A tryptophan on one of the target's helices marked this site, sitting among hydrophobic side chains near a short strand and a long loop. The target was a bacterial sulfurtransferase, and the binder was a nanobody.

Target sequence: METTMTQSIESFPNAPAGWTPDQAVKIAKEENIELTDDHWQLIIALQEYYTKVEVPKLRQVKDALNEKFHSKGGVKYLHQVIPGGPIAAGCKMAGLEIPAGAVDKSFGSVA

Starting binder: EVQLVESGGGVVQPGGSLRLSCAASGFDFSRGPMYWYRQAAGIERELIASISSNGRAYYVDSVKGRFTISRDNSENTMYLQMNSLRAEDTGLYYCARVFVSDVSLSDIYRRLRWYWGQGTLVTVSS

This is the structural model for those sequences.
Amino acid sequence: METTMTQSIESFPNAPAGWTPDQAVKIAKEENIELTDDHWQLIIALQEYYTKVEVPKLRQVKDALNEKFHSKGGVKYLHQVIPGGPIAAGCKMAGLEIPAGAVDKSFGSVA
Amino acid sequence: EVQLVESGGGVVQPGGSLRLSCAASGFDFSRGPMYWYRQAAGIERELIASISSNGRAYYVDSVKGRFTISRDNSENTMYLQMNSLRAEDTGLYYCARVFVSDVSLSDIYRRLRWYWGQGTLVTVSS
């Protein structure tokens, strides 16, 4: 067995109780997402934001992600990372409740 | 090097108590969740409890109310207090930590790296 010194980049300081990163990997596989650093940063950012609000609204989550990912283009950039909707998929992977309106099938759009 | 060392296992009677410890080194213990898993004979390793960086605990239903997880970040140690032990609690108990790490020079893809201790055996028998 090869043991490599791991560069500890992410340790999920705001993970919900009972969440493991394997849950994110499972959901990513089901949704055909190949996890990159951006996906993990999205998960970490969502977990952090949910510690600050009790009942996050979709607009609030969008604003928080736009701020966190401002240098890369915010939520618009995140839609390139997850074309099917970065907020709904991100929340699922992060072990968080999806905010109301993140999946709006009436207009064929997913946030 | 990441190391996790469990201790405190042993043989106890039903209704008894044990306190497990997990000593950690080689990483920043305080910056992430820690986990206790259990493996009974013939069964896959199962999560039984976890504790977040700020000490919030999670328990599966079968141990809730009987087990208490805690951590001492200044001592890099996690604990599992097991009370009201039952025969079905018999198994090998592991502490675990997980990281997301780079595995290539391209660095756009990341993998989970789980680290486990050797396990400490708990036997509940009359």

All structures and binding changes here were predicted by computer, and none was measured at the bench. Numbering runs sequentially along each chain, without an antibody scheme.

At the start, the binder's CDR3 placed V100, R110 and L112 against that tryptophan, W40, while its V98 and W114 covered target T20 to D22. CDR1 and CDR2 met the target's loop from S11 to T20. Each step was made from the working design, the best so far, and only improvements were carried forward.

Step 1 put D to S at position 102 into the binder, and predicted affinity held. This CDR3 residue grazed target I9 as aspartate and target T6 and Q7 as serine, so its charge seemed to matter little.

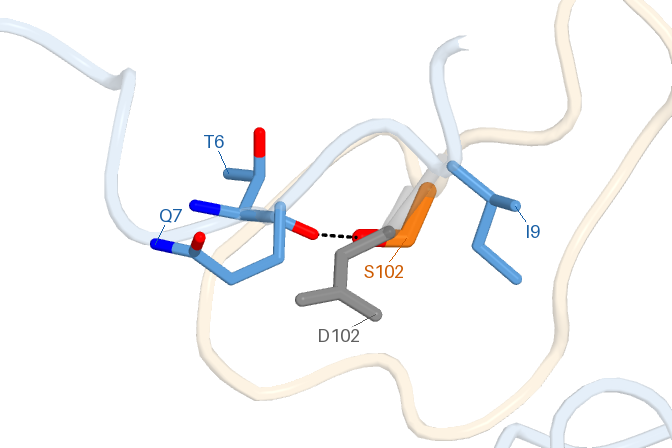
D to S at position 102 near target T6, Q7 and I9, with the old side chain gray, the new one orange and target residues blue. Each close-up shows one of several predicted models, with close polar atoms joined by dashes; the text follows the consensus of the predictions, so the two can differ.

Once R to L at position 31 was introduced in step 2, modelled binding was neither tighter nor weaker. The CDR1 arginine had made a backbone hydrogen bond to target S11, which leucine only brushed. Binder R97 gained a hydrogen bond to S11, perhaps compensating.

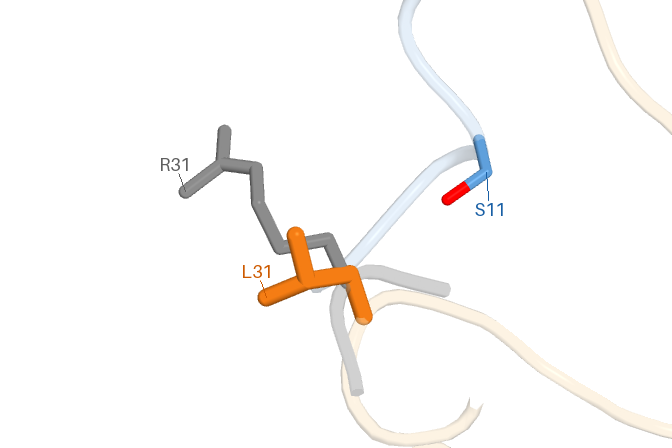
R to L at position 31 beside target S11.

Step 3 combined Y to P at position 35 with Y to R at position 58, and the variant was predicted to bind far worse. In CDR1, Y35 had hydrogen-bonded to the backbone of target W19 and leaned on T20, while Y58 in CDR2 had covered target A17 and G18. The variant could not be placed reliably. Proline lacks tyrosine's hydroxyl and can distort a strand, but either mutation could have been responsible.

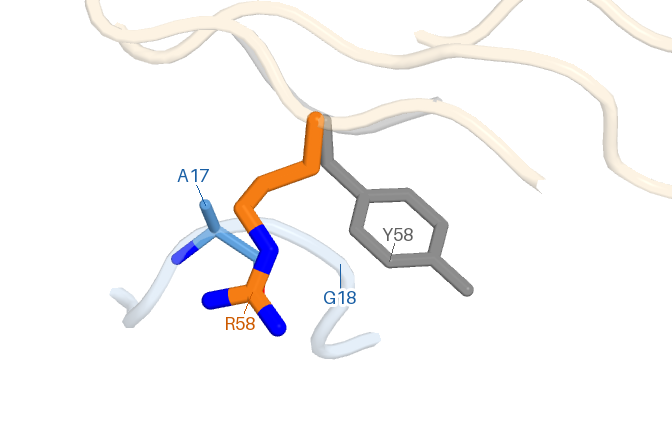
Y to R at position 58, laid onto the earlier design's pose by target A17 and G18.

When V to I at position 98 went into the binder in step 4, predicted affinity fell sharply. The CDR3 valine had rested on target P21, and isoleucine gave no dependable pose. Since it adds only a methyl group, space there was probably very tight.

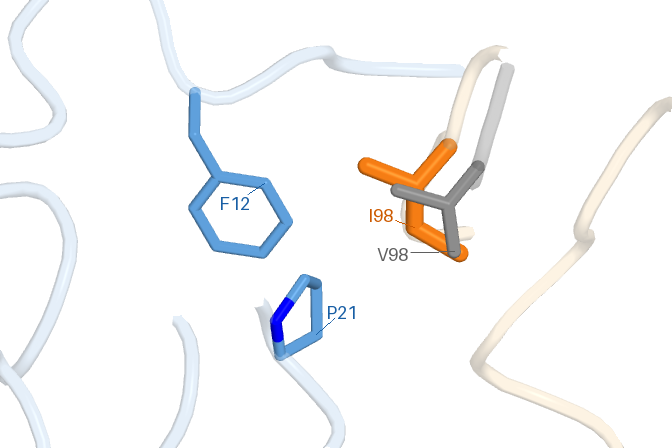
V to I at position 98 near target F12 and P21.

With W to Q at position 114 in step 5, the nanobody became a much weaker binder in the model. This CDR3 tryptophan had lain against target T20 and D22 and hydrogen-bonded to D22. Glutamine left the binding mode uncertain. It can also donate a hydrogen bond, so the ring's breadth and geometry likely mattered.

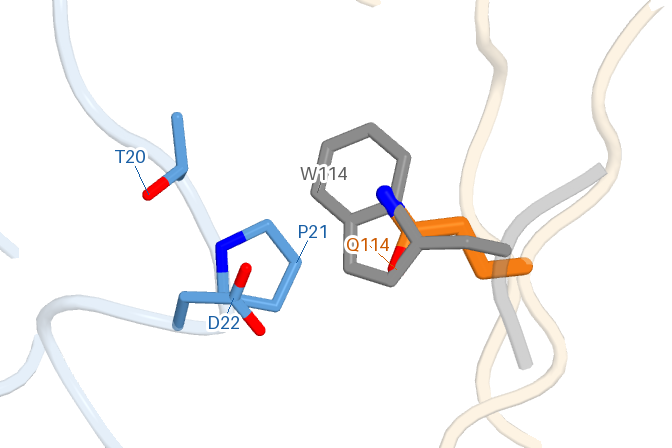
W to Q at position 114 by target T20, P21 and D22.

According to the prediction for step 6, P to L at position 33 made no real difference to binding. Proline in CDR1 had touched target F12, whereas leucine reached target A15 and W19, apparently an even trade of hydrophobic contact.

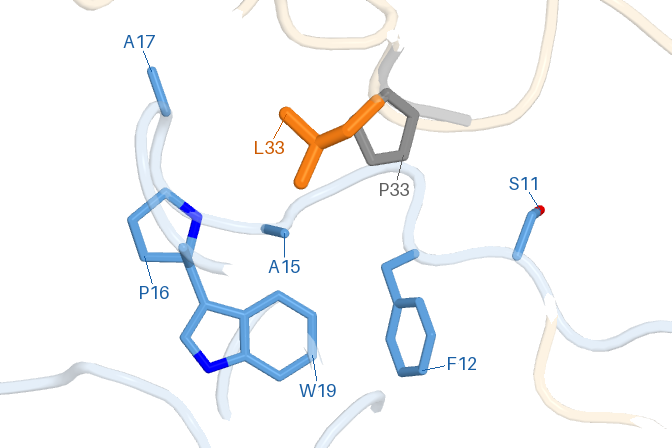
P to L at position 33 near target F12, A15 and W19.

Step 7 put Y to W at position 58 into the binder, and predicted affinity rose. Both rings lay on target A17 and G18, whose minimal side chains leave backbone accessible, and the larger indole may have covered it better. Binder P33 also gained contact with target A15, and binder F99 exchanged target S8 for S11. This became the working design.

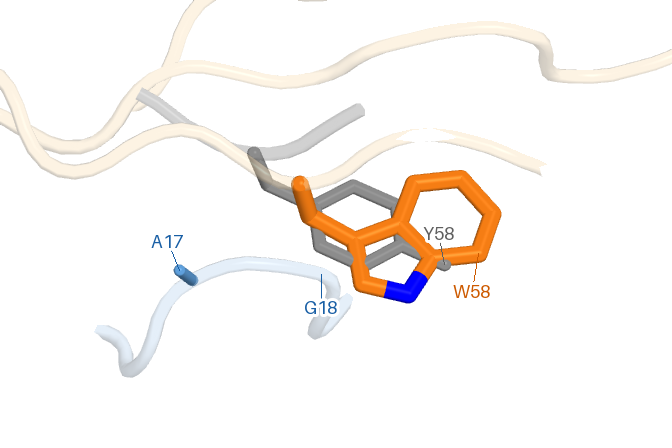
Y to W at position 58 by target A17 and G18.

Once S to V at position 104 was introduced in step 8, the binder was expected to be neither tighter nor weaker. The CDR3 serine had only skimmed target M5, and valine found no lasting contact, suggesting a position at the margin of the interface.

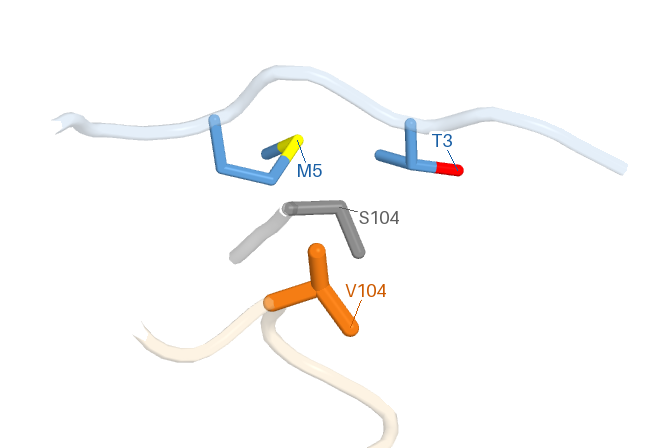
S to V at position 104 near target T3 and M5.

The step 9 variant, F to K at position 99, was predicted to bind worse than the working design. The CDR3 phenylalanine had pressed against target I9 and S11, while lysine made only glancing contact with target E10 and S11. Binder I108 also lost its backbone hydrogen bond with target D37. A flexible, charged chain was probably a poor substitute for the ring.

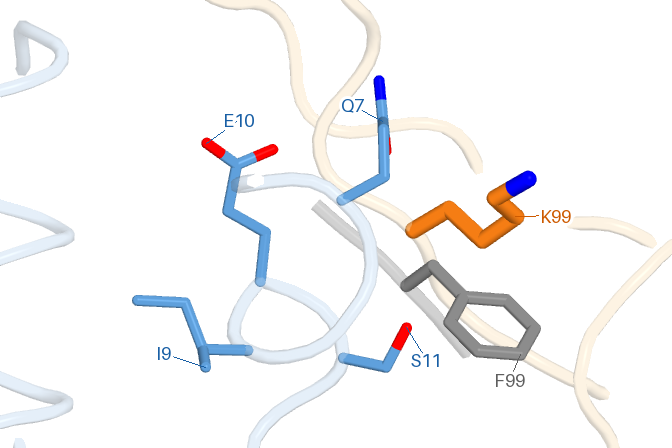
F to K at position 99 beside target I9, E10 and S11.

When step 10 put S to L at position 50 into the binder, computed affinity dropped steeply. This CDR2 serine had hydrogen-bonded to the backbone of target G18, and no convincing complex emerged with leucine. Losing the hydroxyl and adding bulk could both have hurt.

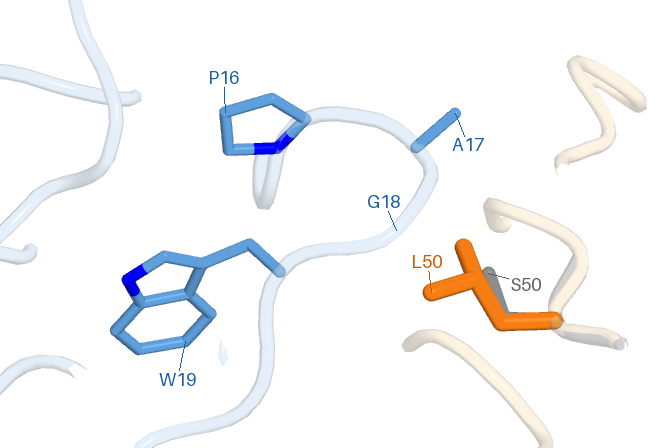
S to L at position 50, laid onto the earlier design's pose by target P16 to W19.

Once step 11 introduced S to A at position 52 and D to S at position 102, the nanobody became a tighter binder in the model. In CDR2, serine had grazed target A15, and alanine grazed A17 too. Binder residue 102 stayed loosely beside target Q7 and S8 and now brushed T6. Such light contacts did not explain the gain. The mutation at 102 had been neutral in the starting design, but alanine was never tested alone, so the credit belonged to the pair. Both were carried forward.

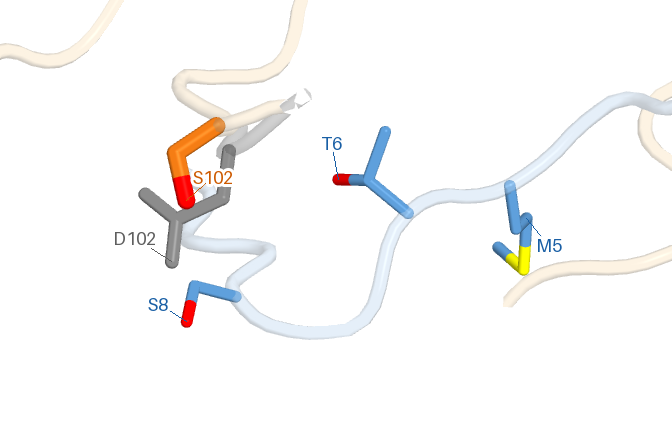
D to S at position 102 near target M5, T6 and S8.

According to the prediction for step 12, the variant with S to Y at position 50 bound far worse. Serine's hydrogen bond to target G18 gave way to an uncertain pose. Tyrosine has a hydroxyl, but at the end of a large ring, so like leucine it probably did not fit.

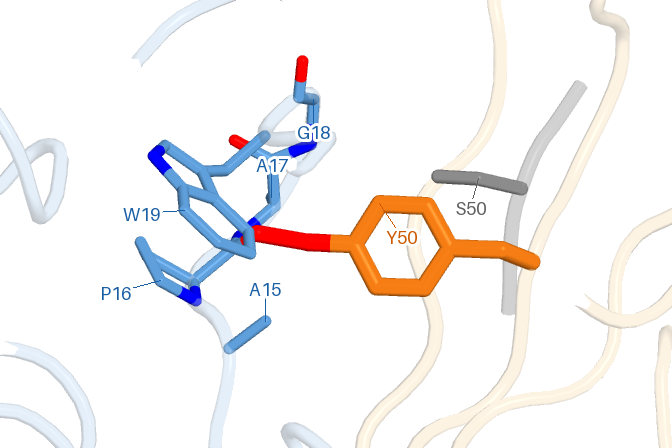
S to Y at position 50 beside target A15 to W19.

Step 13 put in W to N at position 58 and R to H at position 110, and predicted affinity held. Asparagine still lay on target A17 and G18. Histidine stayed against target D37 and W40, with a hydrogen bond replacing arginine's salt bridge to D37, but lost the bond to the backbone of target S8. The retained packing may have sufficed, though opposing effects could have cancelled.

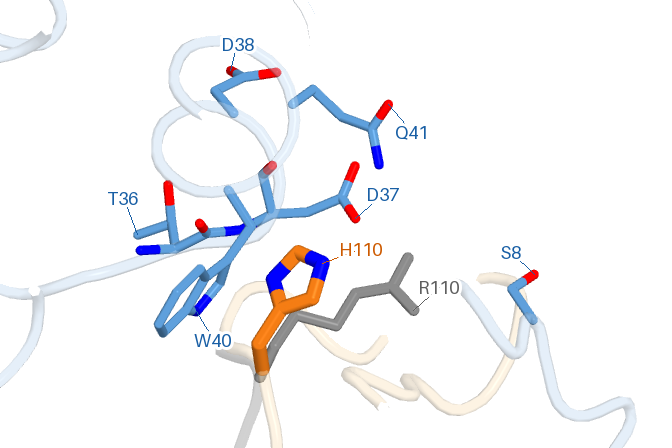
R to H at position 110 near target S8, D37 and W40.

With S to L at position 50 introduced again in step 14, now alongside binder A52 and S102, modelled binding became much weaker. Where serine had bonded to target G18, leucine again yielded no trustworthy arrangement, so the newer design seemed no more accommodating.

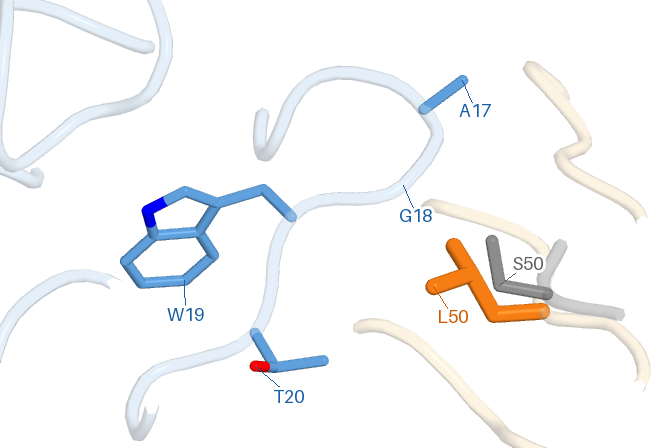
S to L at position 50 by target A17 to T20.

The step 15 variant, A to L at position 52 with W to S at position 58, was predicted to bind far worse. Alanine had sat lightly by target A15 and A17, and tryptophan had covered A17 and G18. The new contacts could not be established. Leucine may have crowded the target's loop, or serine left it uncovered, but these effects were not separated.

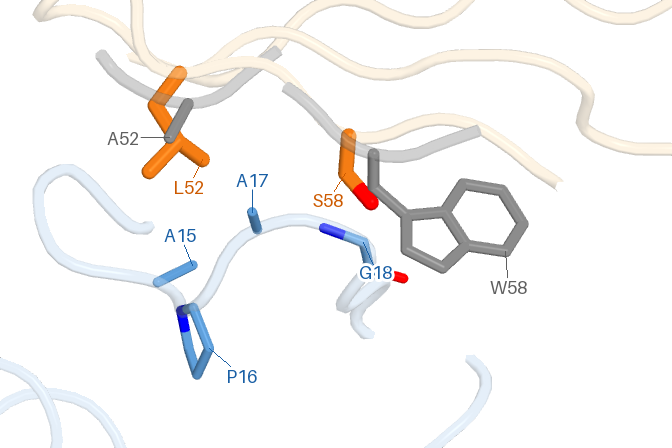
A to L at position 52 and W to S at position 58 beside target A15 to G18.

When L to I at position 112 went into the binder in step 16, predicted affinity rose greatly. The CDR3 leucine had touched target P21, D22, V25 and W40, and isoleucine kept only P21 and D22. Elsewhere, however, binder V100 reached target P21, binder A52 settled on target A17, and binder S102 formed a backbone-to-backbone hydrogen bond with target S8. Branching nearer the backbone may have let the surrounding interface seat better. This became the working design.

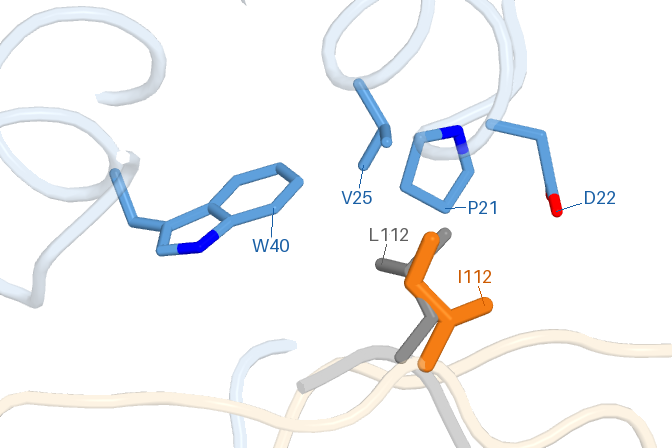
L to I at position 112 near target P21, D22, V25 and W40.

Once step 17 introduced W to D at position 58 and V to I at position 100, computed binding was neither tighter nor weaker. Aspartate remained on target A17 and G18. Isoleucine kept valine's backbone hydrogen bond with target E10 and its contacts with target F12 and W40, while trading packing on P21 for E10. With this partner mutation, as in step 13, a ring at 58 was dispensable.

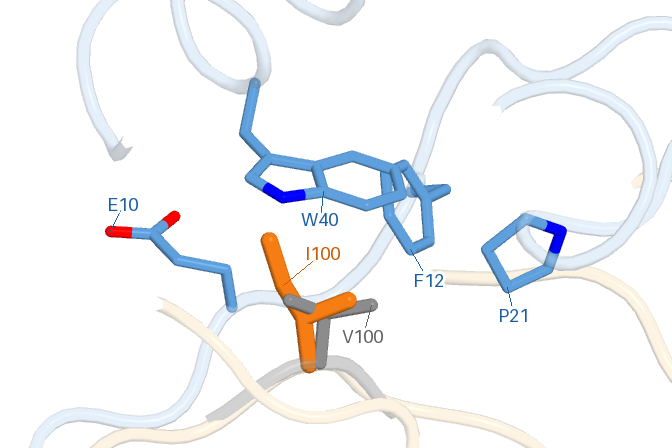
V to I at position 100 by target E10, F12, P21 and W40.

In step 18, the variant with S to G at position 102 was predicted to bind about as well as the working design. Both residues hydrogen-bonded to target S8 through the backbone, which likely explained why the side chain could be spared.

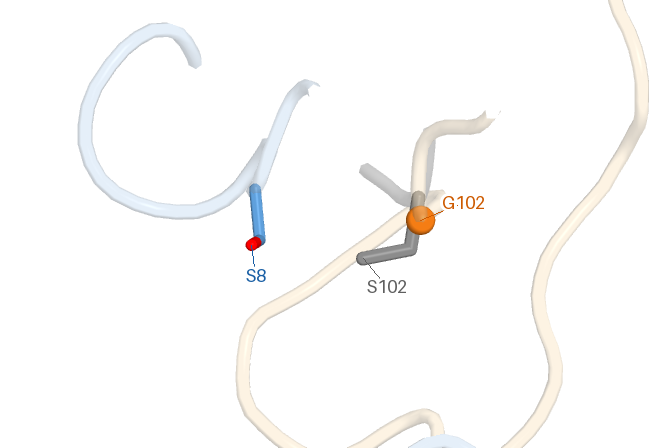
S to G at position 102 beside target S8.

The best design overall was that of step 16, predicted to bind far better than the start, with a confidently modelled interface. It carried S to A at position 52, Y to W at position 58, D to S at position 102 and L to I at position 112.

Final binder: EVQLVESGGGVVQPGGSLRLSCAASGFDFSRGPMYWYRQAAGIERELIASIASNGRAWYVDSVKGRFTISRDNSENTMYLQMNSLRAEDTGLYYCARVFVSSVSLSDIYRRIRWYWGQGTLVTVSS

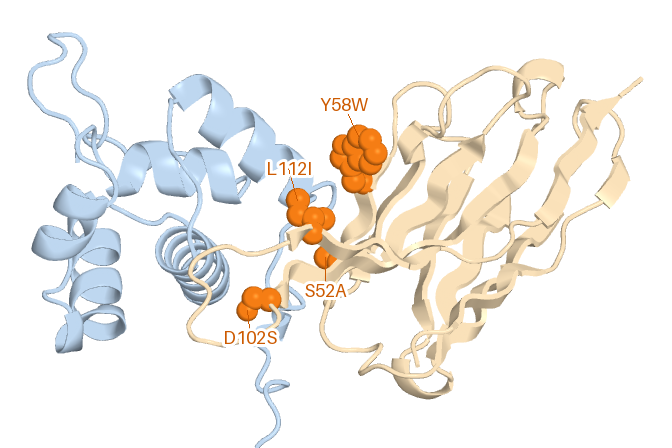
The final complex, with the target pale blue, the binder pale orange and side chains that differ from the start as orange spheres.

Against this target, the predictions favored closely fitted hydrophobic side chains around target T20 to D22: valine at binder position 98, isoleucine at 112 and tryptophan at 114. Along the target's strand, they preferred phenylalanine to lysine at binder position 99, with backbone hydrogen bonds from 100 and 102. Binder V100 and R110 covered target W40, and R110 paired with target D37, although both positions tolerated related residues in double mutants.

Along the target's loop, the favored binder kept S50 and Y35 as hydrogen-bond partners for the backbone, with a small residue at 52. Tryptophan outperformed tyrosine at 58, although asparagine and aspartate served there in combination with other mutations. Binder positions 31, 33, 102 and 104 accepted the substitutions tried. The predictions argued most clearly against bulk at 50, even an extra methyl at 98, and loss of the ring at 99 or 114.